The starting design was a 72-residue helical minibinder directed at the autoproteolytic subunit of bacterial DNA polymerase V, an error-prone translesion polymerase.

Target sequence: MFDPPSPLLPPGVIGPADADAPELALPLLSNRVTCGFPSPAEDFYGENDALDLNRHCILNPVSTFFMRADTGISMINFGIYPDDTLIVDRSITPRHGHIVIAIWDSGFTCKQLQRRGRRFELHSGHPDYPPILVPPDMELEIWGVVTWNFRQLLGRKR

Starting binder sequence: SYLLDELMDILEEYWDSYRRMFDKKGMSEEEIRKYLEDNVKLYVYGYDVTEEELQEMIDEVSDYFIKKYRAQ

A model of the two together, with the target as the first chain:
């Protein structure tokens, strides 16, 4: 009978990483830029490295997905803002301190996973959002671990 | 009990966040009491707790934190 359930994907999944993306190594300059008060620049005296964004950020393409963060502010203290693009790796074993996409109360949510003794807790990154206290006998499903986020600063959403 | 003491400690630790959430949502004391009761029920999920023991935990948690909420 043709009617298997579709794979469950969280809302906001853009799509999987492209395992066949071509290499694109671009210069990574060795000098650091000052983001605070102006100060003397460090001298450059070494060779530049190369950085391929896909190779740098996507360790296991077949298990990695791009996902759009919703418009909520519950994770801003972790530096995750509305409409950020998230890189989520489903092959990583979730651990204390990881930012995860969890399945809770029949929905998907982005939280920090914390372990307290025999229990897990799902923490937000905003003072108005208390943690979710997970019972030790309740199975906590983690869909994936968030490894990166990025945000377009030119004002166009992609 | 161990479960009650543990839950009370955690709710105290994060009380400022719970209070802010209650205020932001404009929750009545009845709604807050229900929230706290649901939190106790979830916390003991899977433990062998009698209905009487559960109700005693609910009453103690709810009474304590409602009083704390009123004082703020």
């Amino acid at each position: 009978m043709f009617d298997p359930p579709s794979p469950l994907l969280p809302p906001g999944v853009i799509g999987p990483a492209d395992a066949d993306a071509p290499e694109l190594a671009l210069p990574l300059l060795s000098n650091r830029v000052t983001c605070g008060f102006p100060s003397p620049a460090e001298d450059f005296y070494g060779e530049n490295d190369a950085l391929d964004l896909n190779r740098h950020c996507i360790l296991n393409p077949v298990s990695t997905f791009f996902m759009r963060a919703d418009t909520g502010i519950s994770m801003i203290n972790f530096g995750i803002y509305p409409d950020d693009t998230l890189i989520v790796d489903r092959s990583i074993t979730p651990r204390h301190g990881h930012i995860v996409i969890a399945i809770w109360d029949s929905g998907f949510t982005c939280k920090q996973l914390q372990r307290r003794g025999r229990r897990f807790e799902l923490h937000s990154g905003h003072p108005d959002y208390p943690p979710i206290l997970v019972p030790p006998d309740m199975e906590l499903e983690i869909w994936g671990v968030v490894t990166w986020n990025f945000r377009q600063l030119l004002g166009r959403k992609r | 009990s161990y479960l009650l003491d543990e839950l009370m400690d955690i709710l105290e630790e994060y009380w400022d966040s719970y209070r802010r959430m209650f205020d932001k949502k404009g929750m009545s004391e009845e709604e807050i009491r229900k929230y706290l009761e649901d939190n106790v029920k979830l916390y003991v999920y899977g433990y062998d707790v009698t209905e009487e023991e559960l109700q005693e935990m609910i009453d103690e948690v709810s009474d304590y934190f409602i009083k704390k909420y009123r004082a703020q």

Every structure and outcome described here reflects how a structure prediction model saw the interface, and none was measured in a laboratory.

Helix 1 of the binder ran from the target's strand residues Arg116 and His123 to a proline-rich loop spanning Pro127 to Leu133. Its salt bridges, from Glu13 to target Arg116 and from Lys24 to target Asp128, flanked a central group formed by Tyr14, Ser17, Tyr18 and Met21. Binder Leu42 and Tyr43 in helix 2, with Tyr45 and Tyr47 in the following loop, covered a neighboring target patch that included Trp104, Arg118, Arg119, Pro135 and Met138. Each design was made from and compared with the best one so far, called the template.

## Design 1: L3F, E13D and G46P

In helix 1, Leu3 had grazed target Arg119 and Glu13 had paired with Arg116, while the loop residue Gly46 lay at the edge of target Asp137. The design ranked lower than the template. Neither Phe3 nor Asp13 held a lasting contact. Pro46 rested on target Pro136 and binder Glu6 and Tyr18 gained packing, but Leu42 lost target Trp104 and Met138, and Tyr45 lost Pro135. Both the missing salt bridge and the disturbed hydrophobic patch may have contributed.

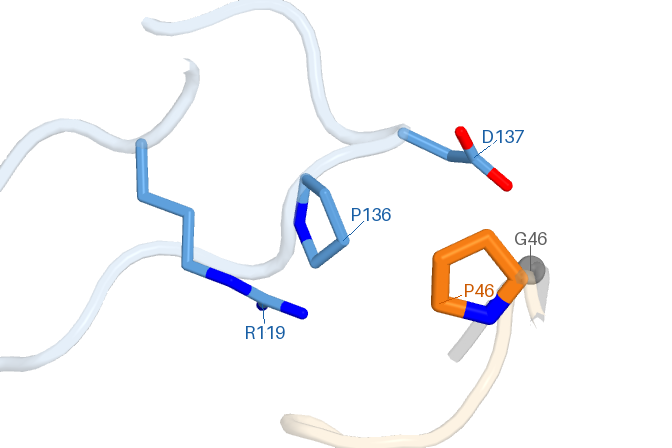
G46P near target Arg119, Pro136 and Asp137, with the old binder laid onto the new pose (old side chain gray, new one orange, target residues blue). These views use one predicted model apiece and draw its polar contacts as dashes; only those that persist from model to model count as bonds in the text.

## Design 2: E13D

This change shortened the binder's partner for target Arg116 by one methylene group. Predicted affinity decreased, and the binder could not be placed reliably. Since the charge was preserved, the salt bridge probably depended on the reach of glutamate.

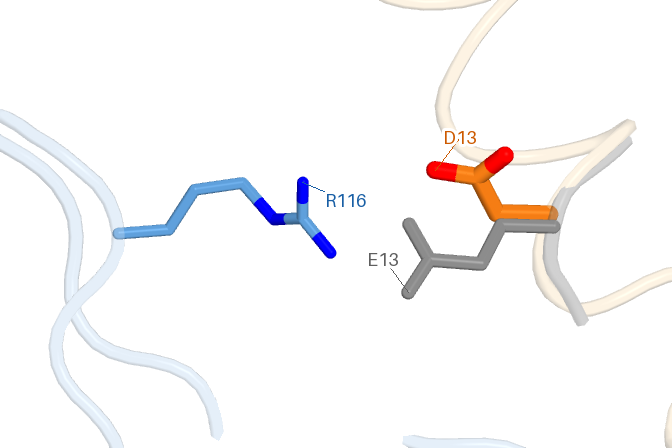
E13D beside target Arg116.

## Design 3: K24I

Isoleucine replaced Lys24 of helix 1, which had formed a salt bridge with target Asp128. The calculation disfavored the change. Ile24 still touched Asp128, but a hydrocarbon side chain was presumably a poor substitute for a positive charge next to the carboxylate.

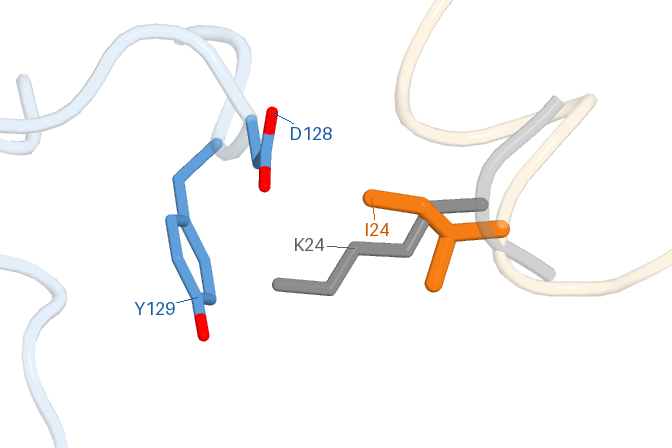
K24I with target Asp128 and Tyr129.

## Design 4: S17L, M21K and Y43G

Binder Ser17 had hydrogen-bonded to the backbone of target Pro127 and, like Met21, lain against Pro130. Binder Tyr43 had contacted target Arg119 and Leu133. Replacing all three was predicted to weaken binding greatly. No dependable binding mode emerged, and the loss could not be apportioned from this design alone.

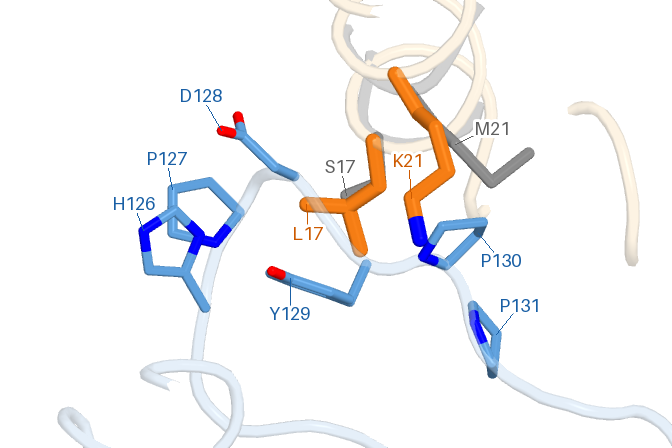
S17L and M21K laid onto the earlier pose, along the target loop from His126 to Pro131.

## Design 5: E6Q, Y18I and L42V

In the template, Glu6 only brushed target Arg119, whereas Tyr18 packed against Pro130 and hydrogen-bonded to the Pro131 backbone. Binder Leu42 sat among target Trp104, Pro135 and Met138. The combination ranked far lower, and its placement was uncertain. The shorter valine may have underfilled the hydrophobic patch, although L42V was not examined alone.

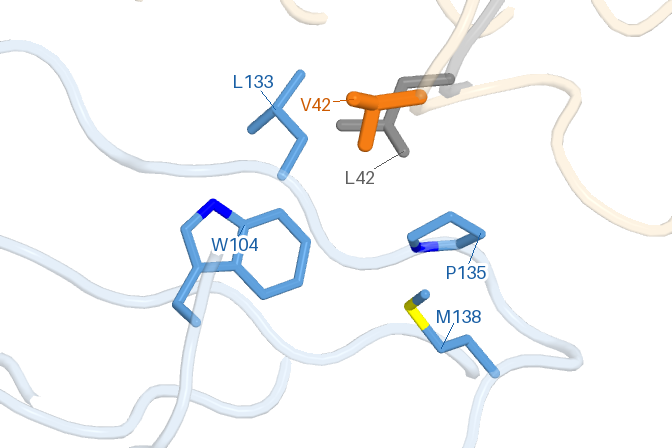
L42V among target Trp104, Leu133, Pro135 and Met138.

## Design 6: Y18I

Here only Tyr18, the helix 1 contact for target Pro130 and Pro131, was replaced. The change was predicted to be neutral, and the template was retained. Ile18 kept the Pro130 packing without the hydrogen bond. Binder Tyr14 gained contacts with target Glu121 and Leu133, while Ile10 lost Arg116 and Tyr43 lost Leu133. The hydrogen bond thus seemed dispensable or compensated, suggesting that design 5 suffered from its other changes or from their combination.

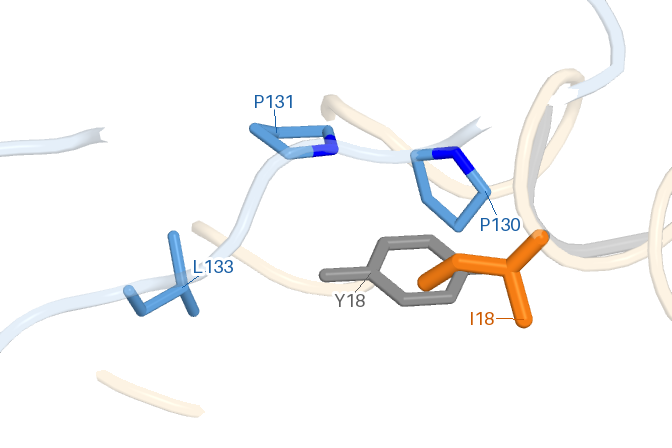
Y18I with target Pro130, Pro131 and Leu133.

## Design 7: L7I, E13W and Y14L

Of these helix 1 residues, Leu7 had made marginal contact with target Leu133. Glu13 and Tyr14 had both engaged target Arg116, and the tyrosine also lay against His123 and Pro131. Predicted affinity decreased sharply, and the model settled on no clear pose. Removing both polar partners of Arg116 was a plausible cause.

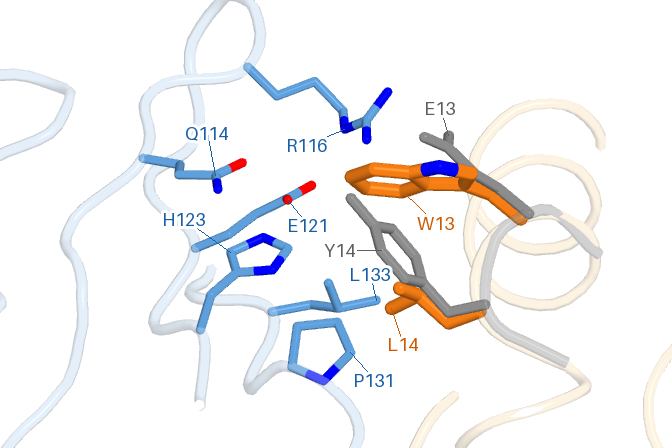
Y14L and E13W laid onto the earlier pose, near target Arg116, Glu121, His123 and Pro131.

## Design 8: S17V

Valine took the place of Ser17, the binder's hydrogen-bond partner for the backbone of target Pro127. This was predicted to be deleterious, and the new contacts could not be assigned with confidence. Valine has no hydroxyl, and its branched side chain may also have crowded the target loop or suited the helix poorly.

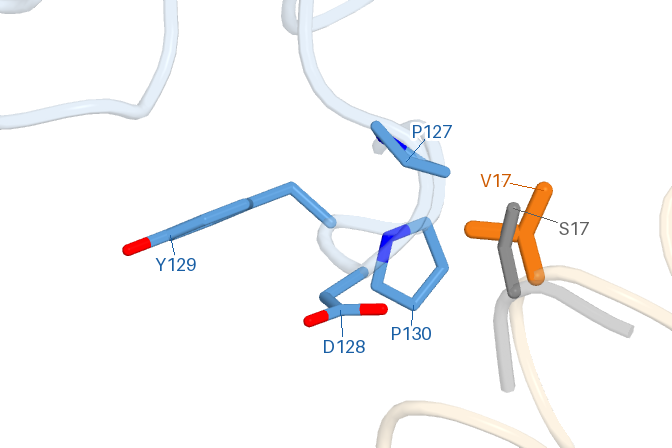
S17V against the target loop from Pro127 to Pro130.

## Design 9: M21K

Met21 of helix 1, which had rested on target Pro130, became lysine. The design ranked far lower and lacked a reliable pose. A charged group was probably ill suited to covering the nonpolar proline ring, and this change alone could have accounted for a loss like that of design 4.

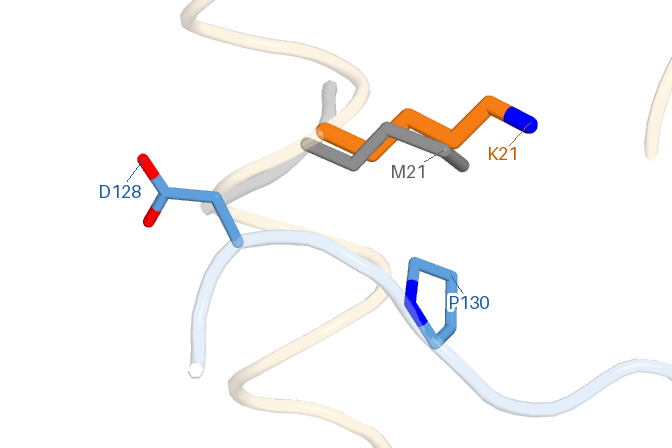
M21K near target Asp128 and Pro130.

## Design 10: Y14D

Aspartate was substituted for binder Tyr14, which had hydrogen-bonded to target Arg116 and packed against His123 and Pro131. The calculation strongly disfavored it and left the docking uncertain. Although aspartate can pair with arginine, it was probably too small to replace the ring and may have been repelled by target Glu121.

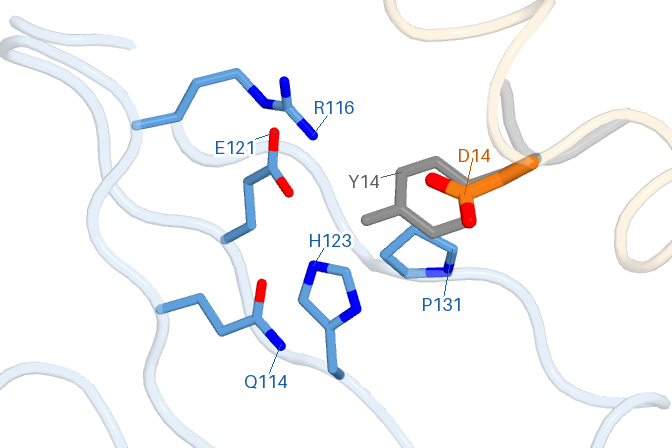
Y14D with target Gln114, Arg116, Glu121, His123 and Pro131.

## Design 11: E13W

Binder Glu13, salt-bridged to target Arg116, was exchanged for tryptophan. The change was predicted to weaken binding substantially, and no trustworthy pose was obtained. Any stacking of the indole on arginine apparently failed to offset the lost charge and added bulk. E13W could therefore explain much of the result of design 7.

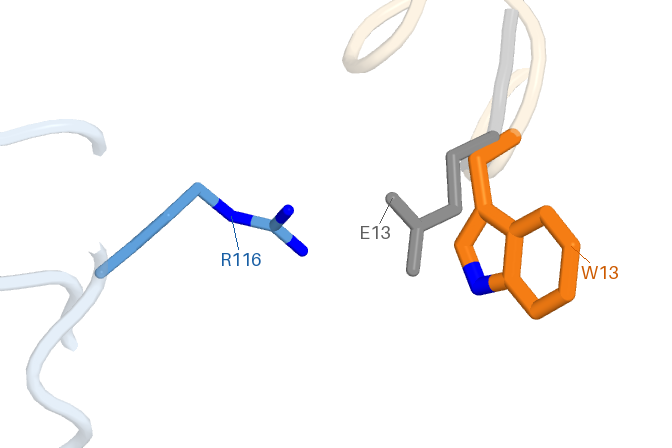
E13W beside target Arg116.

## Design 12: Y43F

This change removed the hydroxyl from Tyr43 in helix 2, a residue that packed against target Arg119 and Leu133 and made a backbone hydrogen bond to Arg119. The design ranked higher and became the template. Phe43 kept all of these interactions, so the contacts did not explain the gain.

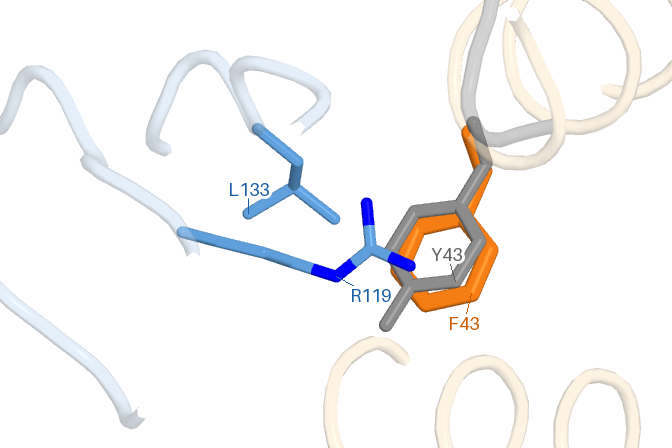
Y43F with target Arg119 and Leu133.

## Design 13: F43E

The new Phe43, lying on target Arg119 and Leu133, was then changed to glutamate. Predicted affinity decreased, and phenylalanine was kept. Glu43 formed a salt bridge with Arg119 and touched Pro136, and helix 1 gained some packing. However, position 43 lost its backbone hydrogen bond and its Leu133 contact, binder Leu42 left target Trp104 and Met138, and Lys24 no longer packed against Asp128. The ion pair seemed insufficient to repay these losses.

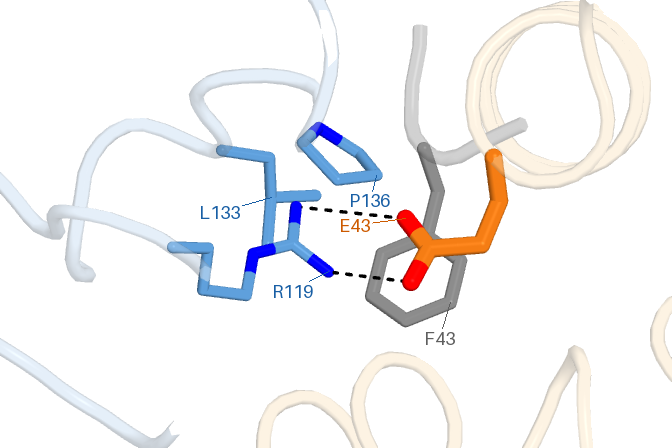
F43E near target Arg119, Leu133 and Pro136.

## Design 14: Y47E

Glutamate replaced the binder's loop residue Tyr47, which in the template leaned on target Pro136. The change was predicted to be beneficial and was carried forward with Phe43. Glu47 formed salt bridges with target Arg118 and Arg119. This position probably let an acid reach the basic pair while the ring at position 43 stayed in place.

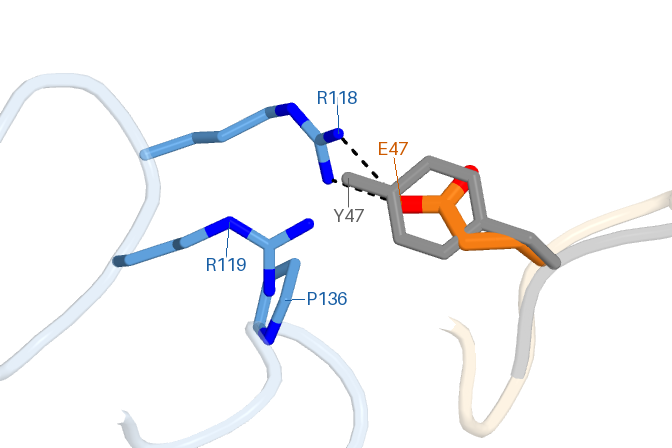
Y47E with target Arg118, Arg119 and Pro136.

## Design 15: I10T, N39Q and F43Y

Ile10 in helix 1 had contacted target Arg116 and Leu133. In helix 2, Asn39 had scarcely reached Leu133, and Phe43, now returned to tyrosine, had lain on Arg119 and Leu133. The calculation favored the set, and all three changes entered the template.

Thr10 kept only the Leu133 contact, Gln39 made no persistent contact, and Tyr43 added a further hydrogen bond to Arg119. Binder Tyr14 also gained a hydrogen bond to target Glu121 and packing against Glu121 and Leu133. These additions may have helped, but Tyr14 had made the same gains in the neutral design 6, and no single change could be credited.

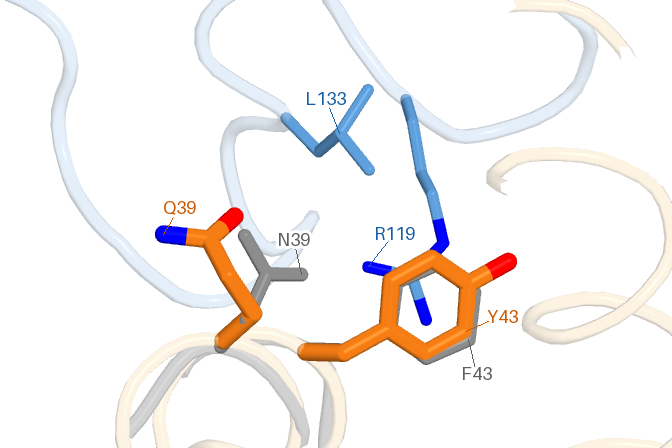
F43Y and N39Q near target Arg119 and Leu133.

## Design 16: M21H, K34E and L42Y

Binder Met21 had covered target Pro130, and Leu42 had fitted against Trp104, Pro135 and Met138. Lys34 in helix 2 had no stable partner on the target. Together the changes were predicted to be strongly deleterious. His21 still met Pro130 and Glu34 remained unengaged, but Tyr42 retained only Trp104. A poor fit of the larger ring was one likely factor, and the greater polarity of histidine may have been another.

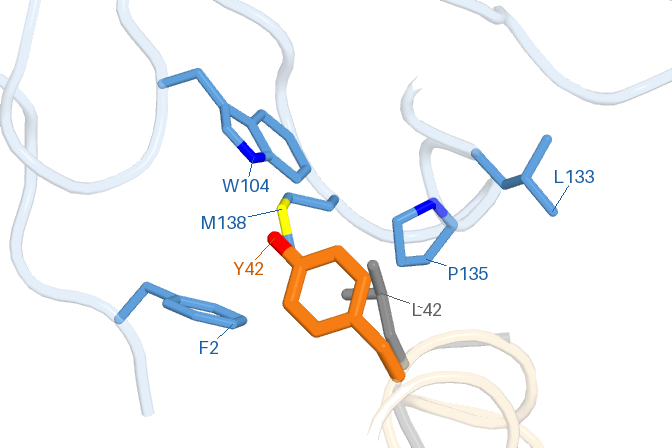
L42Y among target Phe2, Trp104, Leu133, Pro135 and Met138.

## Design 17: T10W, Y14D and M21H

Along helix 1, Thr10 had touched target Leu133 and Met21 had touched Pro130. Between them, Tyr14 had hydrogen-bonded to target Arg116 and Glu121 and packed against several residues, including His123 and Pro131. The design ranked far below the template and could not be docked with confidence. Y14D, already very costly on an earlier template, may have been enough to cause this.

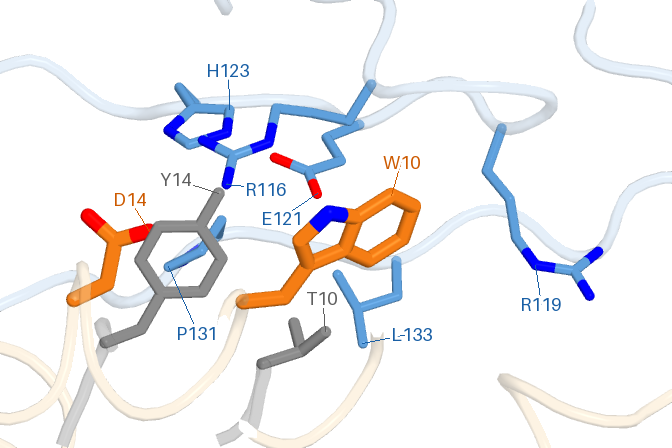
Y14D and T10W with target Arg116, Arg119, Glu121, His123, Pro131 and Leu133.

## Final design and interface preferences

Design 15 was the best overall. It ranked far higher than the starting design, and its interface was predicted with confidence. Its net changes were I10T, N39Q and Y47E, as position 43 had returned to tyrosine.

Final binder sequence: SYLLDELMDTLEEYWDSYRRMFDKKGMSEEEIRKYLEDQVKLYVYGEDVTEEELQEMIDEVSDYFIKKYRAQ

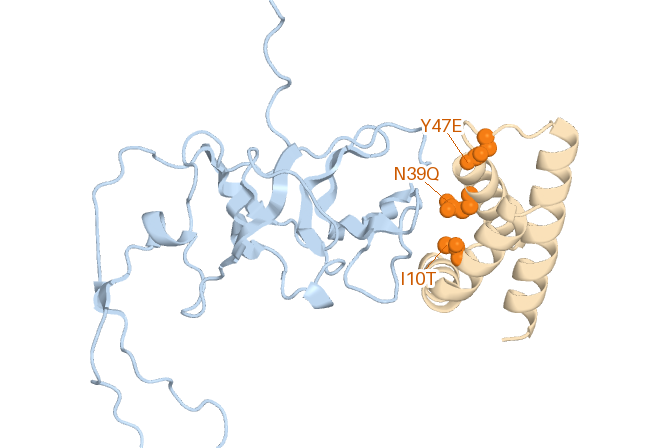
The whole final complex, with the target pale blue, the binder pale orange and the side chains that differ from the start as orange spheres.

The predictions favored a binder that met the target's charged residues with long side chains of opposite charge. In the final model, binder Glu13 paired with target Arg116, Glu47 with Arg118, Glu6 with Arg119, and both Arg20 and Lys24 with Asp128.

Along helix 1, they favored tyrosine at position 14 for packing and hydrogen bonding, a small hydroxyl-bearing residue at 17 for the target loop's backbone, and nonpolar methionine at 21 over target Pro130. Position 18 accepted either tyrosine or isoleucine. In helix 2, they favored an aromatic ring at 43 against target Arg119 and Leu133. Leucine at 42 appeared to suit the patch of Trp104, Pro135 and Met138, although its replacements were tested only alongside other changes.

The changes to avoid, by these predictions, were a shorter acid or a bulky aromatic at binder position 13, valine at 17, loss of the positive charge at 24, and charged residues in place of the packing side chains at 14, 21 and 43.